The site considered here, on a putative tRNA (adenine(37)-N6)-methyltransferase, poses a problem of mixed chemistry. Glutamines and charged side chains surround scattered valines, prolines and tyrosines, so a nanobody must cover the nonpolar patches while compensating any polar group it takes away from water. All the structures and shifts in binding described here come from computation, not measurement.

Target: MTAADPTGFTFQPIGYLQTPFADKFGIPRQPTLAPHATGVLKLLPPYDRAEAVRGLEAFSHVWLTFVFHQTAGQWSPTVRPPRLGGNQRIGVFACRSPFRPNPLGLSLVQLRSISTDEGVVLTFSGVDLVDGTPILDIKPYIPYVESQPDARSGFVSGEPARLQVVFSELAEQQCQRYQTRYPELRALIVDVLTQDPRPAYADDPARRYGVRLYTLDVKWRCDGQSAFVESLDSL

Starting nanobody: QLQLVESGGGLVQAGGSLRLSCTASGSSNYMGWFRQGPGKEREFVAYITNLNGYTYYADSVKGRFTISRDNAKNTLYLQMNSLKSEDTAVYYCAAIKYSLVPPYLVWGKGTRVTVSS

A model of the two together, with the target as the first chain:
């Protein structure tokens, strides 16, 4: 029967998502435009049953219900989103901030494959989650039910500009040396940097930035409308 | 189990052309070519992705080699033009298996290319 606090609910992760993103900096704002951001979810026992994913292969896209595990227990009724200049307060329920009462998130990802050879392993593209994110549930995306193309989106507006991505001679050589270990590395760097992952207030063309992908720190700078990849450093 | 079978290797004179093929037993988002010259480490040559047709080439082959694929036949091609003696190597087809992060490569058995001067 009930054994604990009847005012709360306890959930168990069905798995932990593996992704290229060591931390939240650099995660694409439009992950569906970052197809080389691969996610892998190996289901944990007892959820690693082949019958649990039967039929899921007919869907191209799924919802991942996940936990903002790095911010749990930190919330307030209002937040100051950086994309609004940092001076406007909005209600926590009027945004997708991780600093919310129940640190739950939703992510729409493309389902690339399902393997049931050894347990259940799902592969996704266009992931926007930090490596190790706890996944609570998988639910198919159903376009005719869920798509509302005419809906208003409040103060969330406009697709951001895309940067041209240019590699230094050193960075190109490093990408080539990493091709065995990280086969899609160059393409992933392009996917990430073309979406301009600079902090919202950055405007100094001489400032060097880092984005952590896998075990690498990608050093780059932004010069007008181009992202210049300078080097790939081991972490 | 994904299996990769290369073909099209052989002896060719410098300045000549050769086309390699690789047939896969299943689909993969990434397919590419690597090569191993005598006494050298295996090195990257080129890859192509299924998703958007993105291609990437090693500097040593840019402008001379063209990678392509026929997804209906699960076949990867490498057109090699303006061949040089330093292109002599065993050429390996590779594809990605996505069961881990980072994804990892599975390999064919290779096909030998010899460029004579």
């Amino acid at each position: 029967m009930t054994a604990a606090d009847p005012t709360g609910f306890t959930f168990q992760p069905i798995g932990y998502l593996q992704t290229p993103f060591a931390d939240k900096f650099g995660i694409p704002r439009q992950p569906t435009l970052a197809p080389h951001a691969t996610g892998v979810l190996k289901l944990l026992p007892p959820y690693d049953r082949a019958e649990a994913v039967r039929g899921l292969e007919a869907f191209s896209h799924v919802w991942l219900t996940f936990v903002f595990h790095q911010t749990a227990g930190q919330w307030s009724p209002t937040v100051r989103p950086p994309r609004l200049g940092g001076n406007q307060r909005i209600g926590v329920f009027a945004c997708r901030s991780p600093f919310r009462p129940n640190p739950l998130g939703l992510s729409l990802v493309q389902l690339r494959s399902i393997s049931t050879d050894e347990g259940v392993v799902l592969t996704f593209s266009g992931v926007d989650l930090v490596d190790g994110t706890p996944i609570l549930d998988i639910k198919p995306y159903i376009p005719y039910v869920e798509s509302q193309p005419d809906a208003r989106s409040g103060f969330v507006s406009g697709e951001p500009a895309r940067l041209q991505v240019v590699f230094s001679e050193l960075a190109e050589q490093q990408c080539q040396r990493y091709q065995t270990r990280y086969p899609e590395l160059r393409a992933l760097i392009v996917d990430v940097l073309t979406q301009d992952p600079r902090p919202a207030y950055a405007d100094d063309p001489a400032r060097r930035y880092g984005v952590r992908l896998y075990t690498l720190d990608v050093k780059w700078r932004c010069d007008g409308q181009s992202a210049f990849v300078e080097s790939l450093d081991s972490l | 189990q994904l299996q990769l079978v290369e073909s099209g290797g052989g002896l060719v004179q410098a300045g000549g052309s050769l086309r390699l093929s690789c047939t896969a037993s299943g689909s993969s988002n990434y397919m590419g070519w690597f090569r191993q010259g005598p006494g050298k480490e295996r090195e990257f040559v080129a890859y192509i992705t299924n998703l958007n047709g993105y291609t990437y080439y090693a500097d040593s082959v840019k402008g001379r080699f063209t990678i392509s694929r026929d997804n209906a036949k699960n076949t990867l091609y490498l057109q090699m033009n303006s061949l040089k003696s330093e292109d002599t190597a065993v050429y390996y087809c590779a594809a990605i298996k996505y069961s881990l992060v980072p994804p990892y490569l599975v390999w064919g058995k290779g096909t030998r290319v010899t460029v004579s001067s």

Residues are numbered sequentially along each chain, not by an antibody scheme. Every change is in the binder, and each mutant is made from and compared with the current lead. At first that is the starting nanobody, which the calculation cannot place reliably on the target.

## Mutant 1: Tyr30Met

Tyr30Met, in the binder's first antigen-binding loop (CDR1), is disfavored by the calculation. It trades an aromatic ring and its hydroxyl for a flexible nonpolar chain. Neither version has a dependable placement, so contacts cannot explain the result.

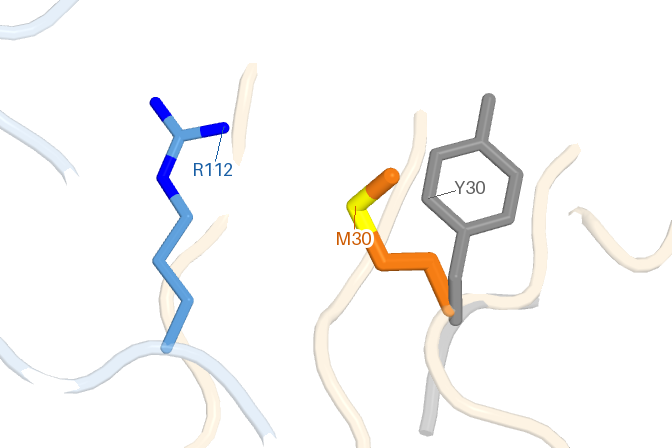
Tyr30Met near target Arg112, with the old binder laid onto the new pose; in close-ups the old side chain is gray, the new one orange and target residues blue. Here and below, any dashes link polar atoms that lie close in one sampled model; the text goes by what most predictions agree on, which may be fewer bonds.

## Mutant 2: Asn52Arg and Leu105Gln

Asn52Arg in CDR2 and Leu105Gln in CDR3 together give a poorer predicted binder. One adds positive charge and the other makes a hydrophobic position polar. The pose remains uncertain, and their effects cannot be separated.

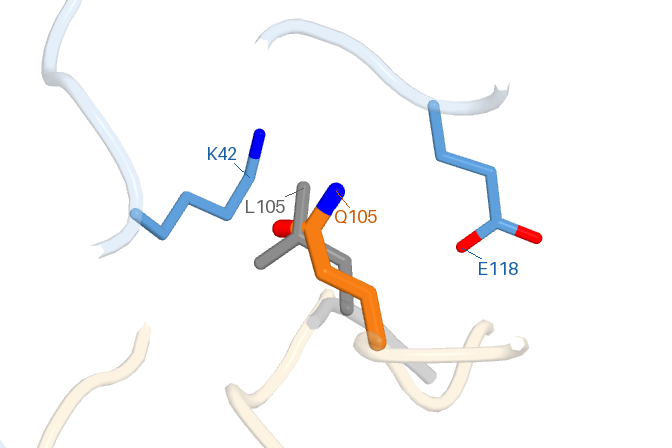
Leu105Gln with target Lys42 and Glu118, the old binder laid onto the new pose.

## Mutant 3: Val101Tyr

Val101Tyr comes out behind in the prediction. A large ring may be harder to accommodate in CDR3 than a compact valine, but there is no trustworthy pose to support that guess.

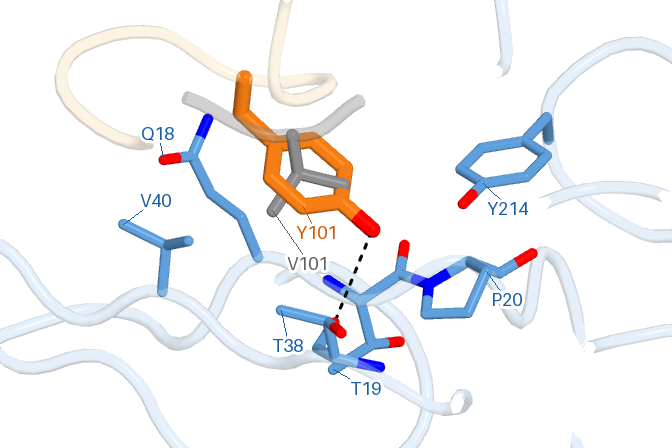
Val101Tyr among target Gln18, Thr19, Pro20, Thr38, Val40 and Tyr214.

## Mutant 4: Tyr98Lys and Pro102Val

Pairing Tyr98Lys with Pro102Val is predicted to diminish binding. CDR3 loses both an aromatic surface and a proline's backbone restraint. With the placement still unresolved, either could be responsible, and the starting nanobody remains the current lead.

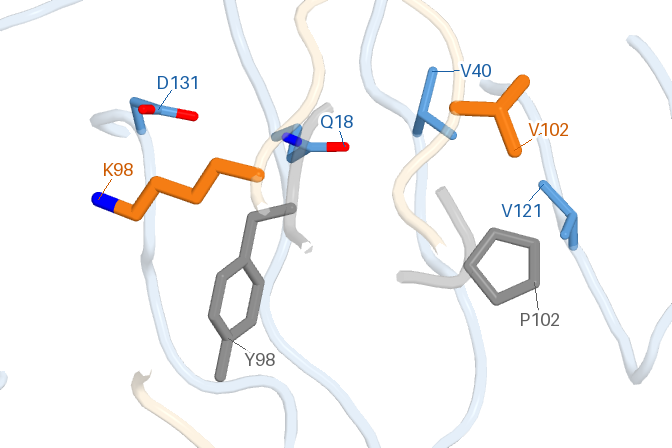
Tyr98Lys and Pro102Val with target Gln18, Val40, Val121 and Asp131, the old binder laid onto the new pose.

## Mutant 5: Tyr30Ser

Tyr30Ser is strongly favored by the calculation and becomes the current lead. The binder now has a well-defined pose, in which Ser30 hydrogen-bonds to target Glu184. A hydroxyl is a good donor to a carboxylate. Since methionine did not help, removing the ring is apparently insufficient: the position seems to suit a donor held close to the backbone, which tyrosine's distant hydroxyl cannot provide.

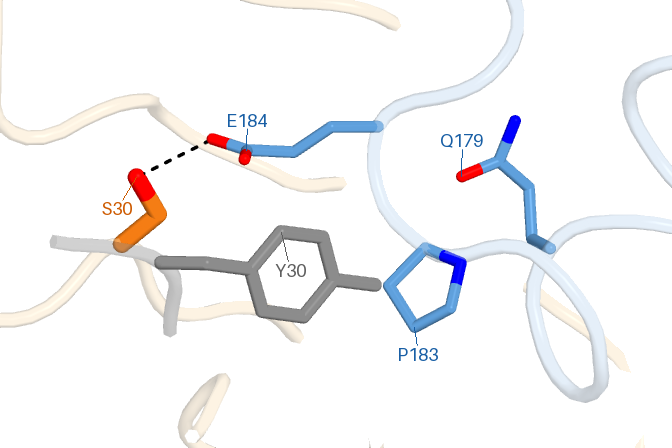
Tyr30Ser beside target Gln179, Pro183 and Glu184.

## Mutant 6: Asn52Asp

Asn52Asp is predicted to stabilize the complex and is carried forward. The binder's asparagine only grazes target Pro35 and His36, whereas aspartate hydrogen-bonds to His36. The two side chains are nearly the same size, so the gain probably reflects the carboxylate's greater strength as an acceptor. It comes despite the loss of a hydrogen bond from binder Tyr56 to the backbone of target Glu172.

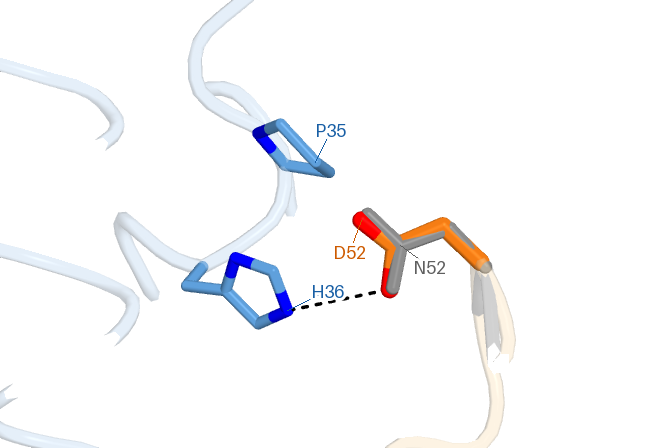
Asn52Asp beside target Pro35 and His36.

## Mutant 7: Tyr56Asn

With Tyr56Asn, just past CDR2, the design is a poorer predicted binder. The tyrosine hydrogen-bonds to target Glu172 and rests against target Gln176 and Arg186, all in helices. Asparagine makes only glancing contact with target Glu172, Gln179 and Arg186, and binder Asp59 loses its hydrogen bond to target Gln176. Although polar, asparagine probably lacks the reach and broad face of the ring.

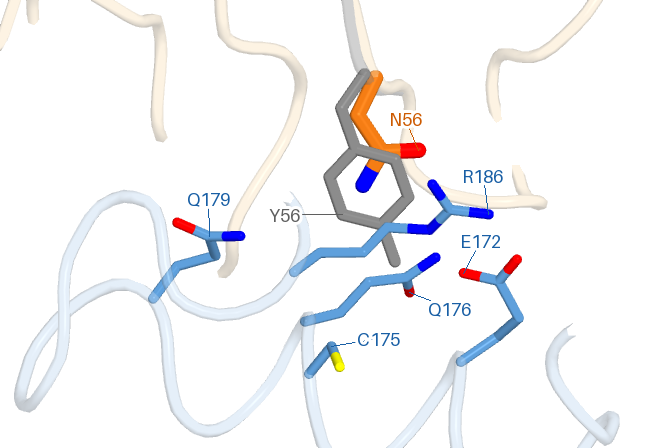
Tyr56Asn with target Glu172, Cys175, Gln176, Gln179 and Arg186.

## Mutant 8: Tyr47Leu and Val101Leu

Tyr47Leu, just before CDR2, and Val101Leu together come out ahead in the prediction, and both join the current lead. Binder Tyr47 lies against target Gln179 and Glu184, while Leu47 merely brushes target Gln179 and Pro183. Binder Leu101 keeps valine's contacts with target Gln18, Thr19, Val40 and Tyr214, and meets Thr38 in place of Gly39.

Elsewhere, binder Tyr56 regains its bond to the backbone of target Glu172 and adds contact with Gln179, while binder Asp52 comes near the similarly charged target Asp191. Leucine may fill the patch around position 101 better, or a smaller residue 47 may let Tyr56 settle. Neither change can be credited alone.

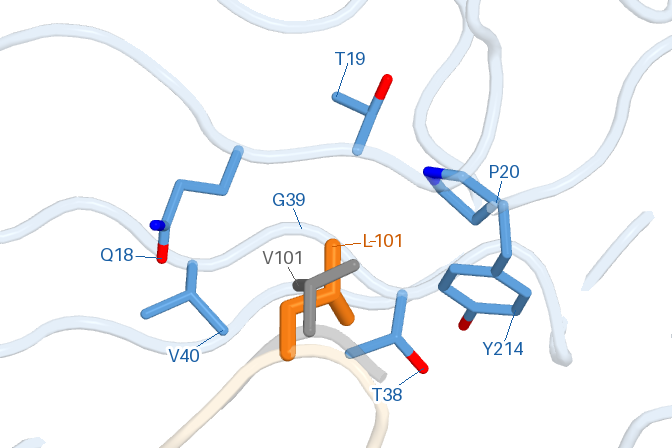
Val101Leu among target Gln18, Thr19, Pro20, Thr38, Gly39, Val40 and Tyr214.

## Mutant 9: Pro102Asp

Pro102Asp is predicted to destabilize the complex severely. The binder's proline nestles against target Tyr182 and Tyr214, but the mutant cannot be placed with confidence. Proline's nonpolar ring suits aromatic neighbors and stiffens the loop. Aspartate probably forfeits both benefits while adding a charge that is costly to bury.

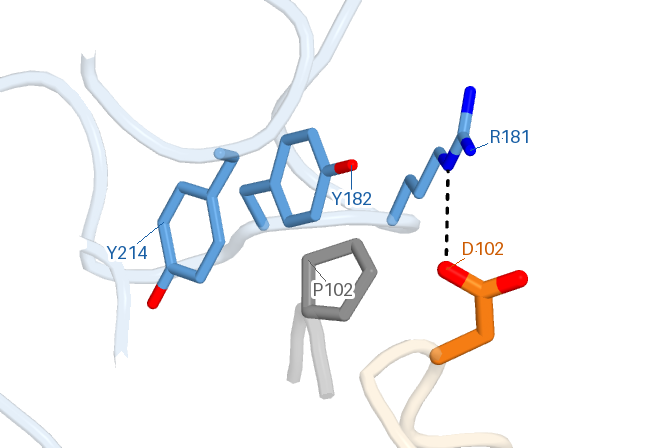
Pro102Asp with target Arg181, Tyr182 and Tyr214.

## Mutant 10: Tyr56Ser and Ser99Gly

The combination of Tyr56Ser and Ser99Gly falls far behind in the prediction. In the current lead, Tyr56 hydrogen-bonds to both the side chain and backbone of target Glu172 and lies against Gln176, Gln179 and Arg186. Binder Ser99, in CDR3, only skims target Val40, Val121 and Thr123. The mutant has no reliable pose. Given the Tyr56Asn result, the missing ring is the likelier cause, though glycine may also loosen CDR3.

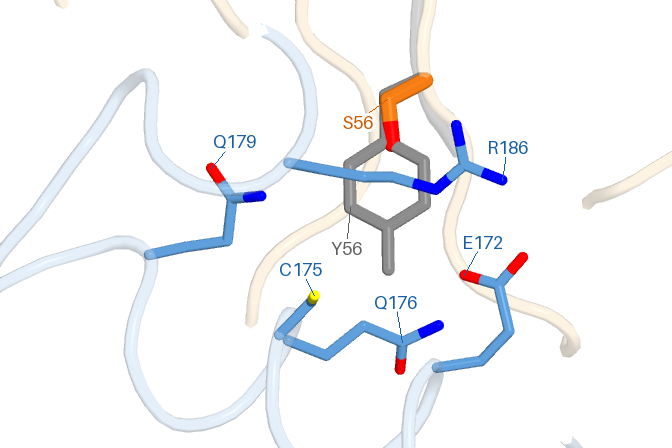
Tyr56Ser with target Glu172, Cys175, Gln176, Gln179 and Arg186.

## Mutant 11: Ser99Ile and Pro102Glu

Ser99Ile with Pro102Glu makes a much poorer predicted binder. A branched side chain replaces the lightly engaged serine, and a carboxylate replaces the proline that meets target Tyr182 and Tyr214. The new contacts are uncertain. The resemblance to Pro102Asp points toward the glutamate, without excluding a cost from isoleucine.

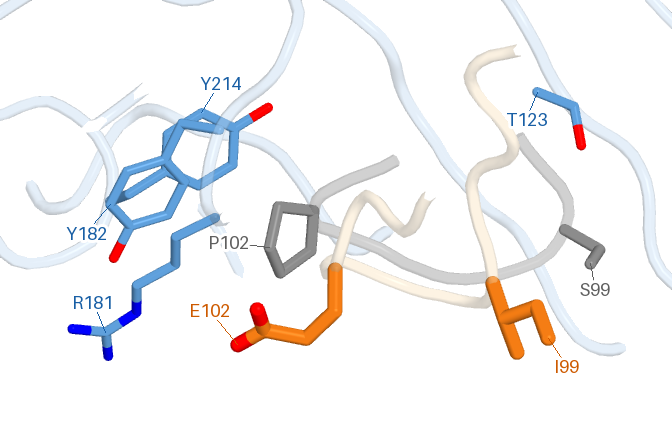
Pro102Glu and Ser99Ile with target Thr123, Arg181, Tyr182 and Tyr214, the mutant laid onto the earlier design's pose.

## Mutant 12: Leu47Lys

Leu47Lys is heavily disfavored by the calculation. Locally it looks attractive: where leucine hardly reaches target Gln179 and Pro183, lysine hydrogen-bonds to the first and to the backbone of the second. However, binder Thr49 and Asp52 lose their packing and hydrogen bond, respectively, with target His36, and binder Leu51 loses its packing against target Arg112. Accommodating lysine seems to shift CDR2 off its partners, a reminder to judge new hydrogen bonds against the whole interface.

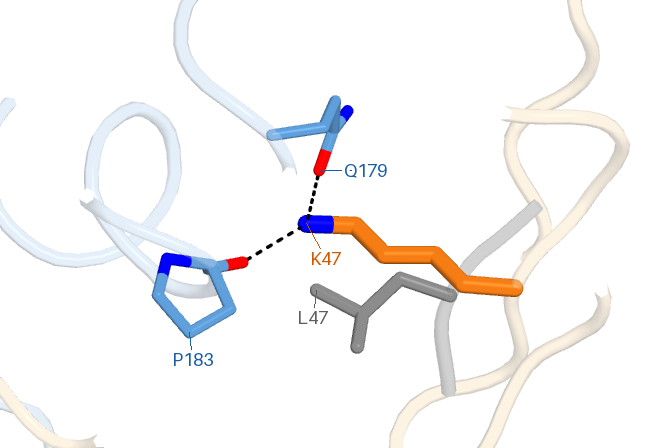
Leu47Lys beside target Gln179 and Pro183.

## Mutant 13: Tyr56Arg and Leu101Pro

Together, Tyr56Arg and Leu101Pro are predicted to diminish binding sharply. No dependable pose emerges, so the explanation rests on the old contacts. Arginine could pair with target Glu172, but it would also bring positive charge toward target Arg186. Proline could bend CDR3 and give up leucine's fit against target Val40 and Tyr214. Either change, or both, may be responsible.

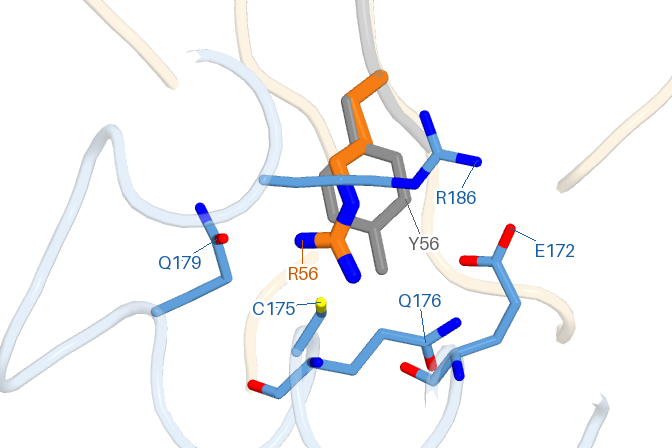
Tyr56Arg with target Glu172, Cys175, Gln176, Gln179 and Arg186, the mutant laid onto the earlier design's pose.

## Mutant 14: Pro103Gln

Pro103Gln comes out far behind in the prediction. The binder's proline rests on target Thr38, and with glutamine the placement becomes uncertain. That modest contact hardly explains so large an effect. More plausibly, the consecutive prolines hold CDR3 in a shape that presents their neighbors to the target.

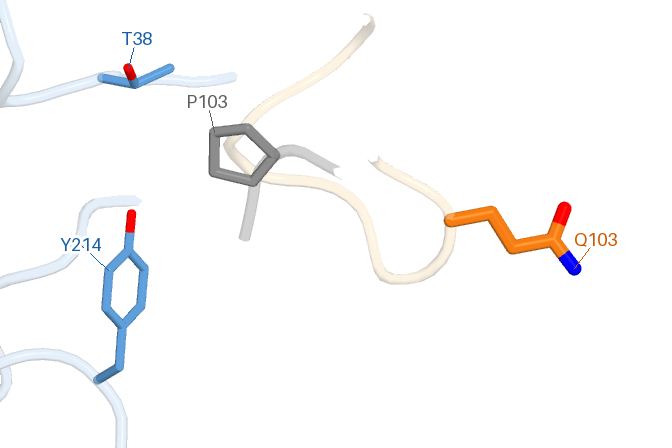
Pro103Gln with target Thr38 and Tyr214, the mutant laid onto the earlier design's pose.

## Mutant 15: Tyr98Met and Pro103Leu

Tyr98Met plus Pro103Leu is predicted to destabilize the complex greatly. Binder Tyr98 lies against target Arg112, Thr123 and Glu184, hydrogen-bonding to Glu184 and, through its backbone, to Thr123. Methionine lacks the ring and hydroxyl, while leucine lacks the rigidity of the proline beside target Thr38. Both losses could matter, but the mutant has no settled pose and the cost cannot be apportioned.

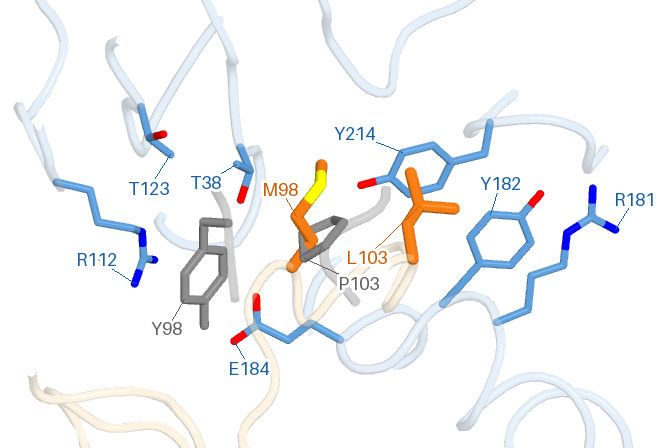
Tyr98Met and Pro103Leu with target residues including Thr38, Arg112, Thr123 and Glu184, the mutant laid onto the earlier design's pose.

## Mutant 16: Ser99Arg

Ser99Arg leaves predicted binding essentially unchanged and is not kept. Serine makes only faint contact with target Val40, Val121 and Thr123. Arginine lies along target Val121 and hydrogen-bonds to Ser115 and the backbone of Glu118. The cost of ordering and partly desolvating a long charged side chain may cancel these gains.

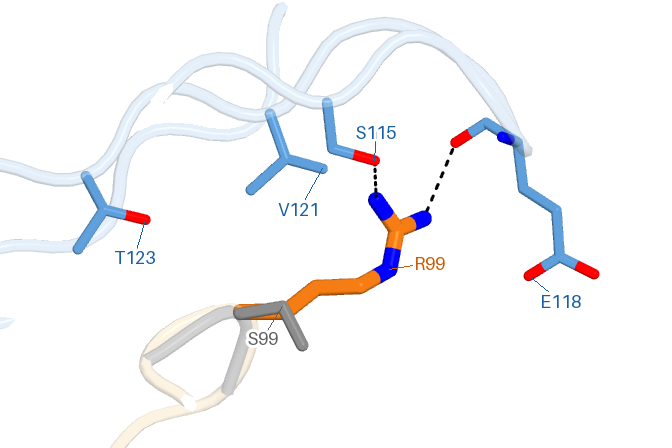
Ser99Arg with target Ser115, Glu118, Val121 and Thr123.

## The resulting design

The best design is mutant 8, which carries Tyr30Ser, Tyr47Leu, Asn52Asp and Val101Leu. It is a far better predicted binder than the start, and its interface is modelled with confidence.

Final nanobody: QLQLVESGGGLVQAGGSLRLSCTASGSSNSMGWFRQGPGKEREFVALITNLDGYTYYADSVKGRFTISRDNAKNTLYLQMNSLKSEDTAVYYCAAIKYSLLPPYLVWGKGTRVTVSS

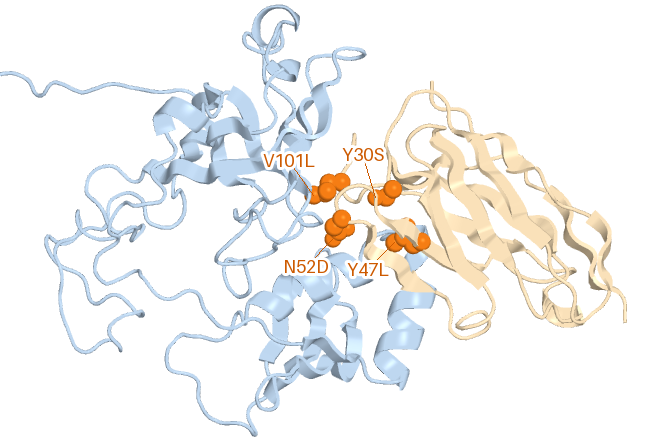
The whole final complex, with the target pale blue, the binder pale orange and side chains that differ from the start as orange spheres.

## What this target wants

The predictions favor short polar side chains matched to particular partners: serine at binder position 30 for target Glu184, and aspartate at 52 for target His36. They favor tyrosine at 56, whose ring covers the helical surface while it hydrogen-bonds to target Glu172. Binder Phe34, Phe44, Tyr54 and Asp59 also engage those helices in the model, though none is varied here.

In CDR3, the favored pattern is a leucine at 101 against target Val40 and Tyr214, followed by prolines at 102 and 103 against target Tyr182, Tyr214 and Thr38. Binder Tyr98 links target Thr123 and Glu184. The support for Tyr98, Leu101 and Leu47 is less direct, because it comes from paired changes.

The calculations argue against lysine at binder position 47, acidic residues at 102, small replacements for Tyr56 and the loss of either proline. Position 99 tolerates arginine without benefit. Overall, they favor preserving the fit of CDR2 and CDR3 together over adding hydrogen bonds wherever a side chain can reach.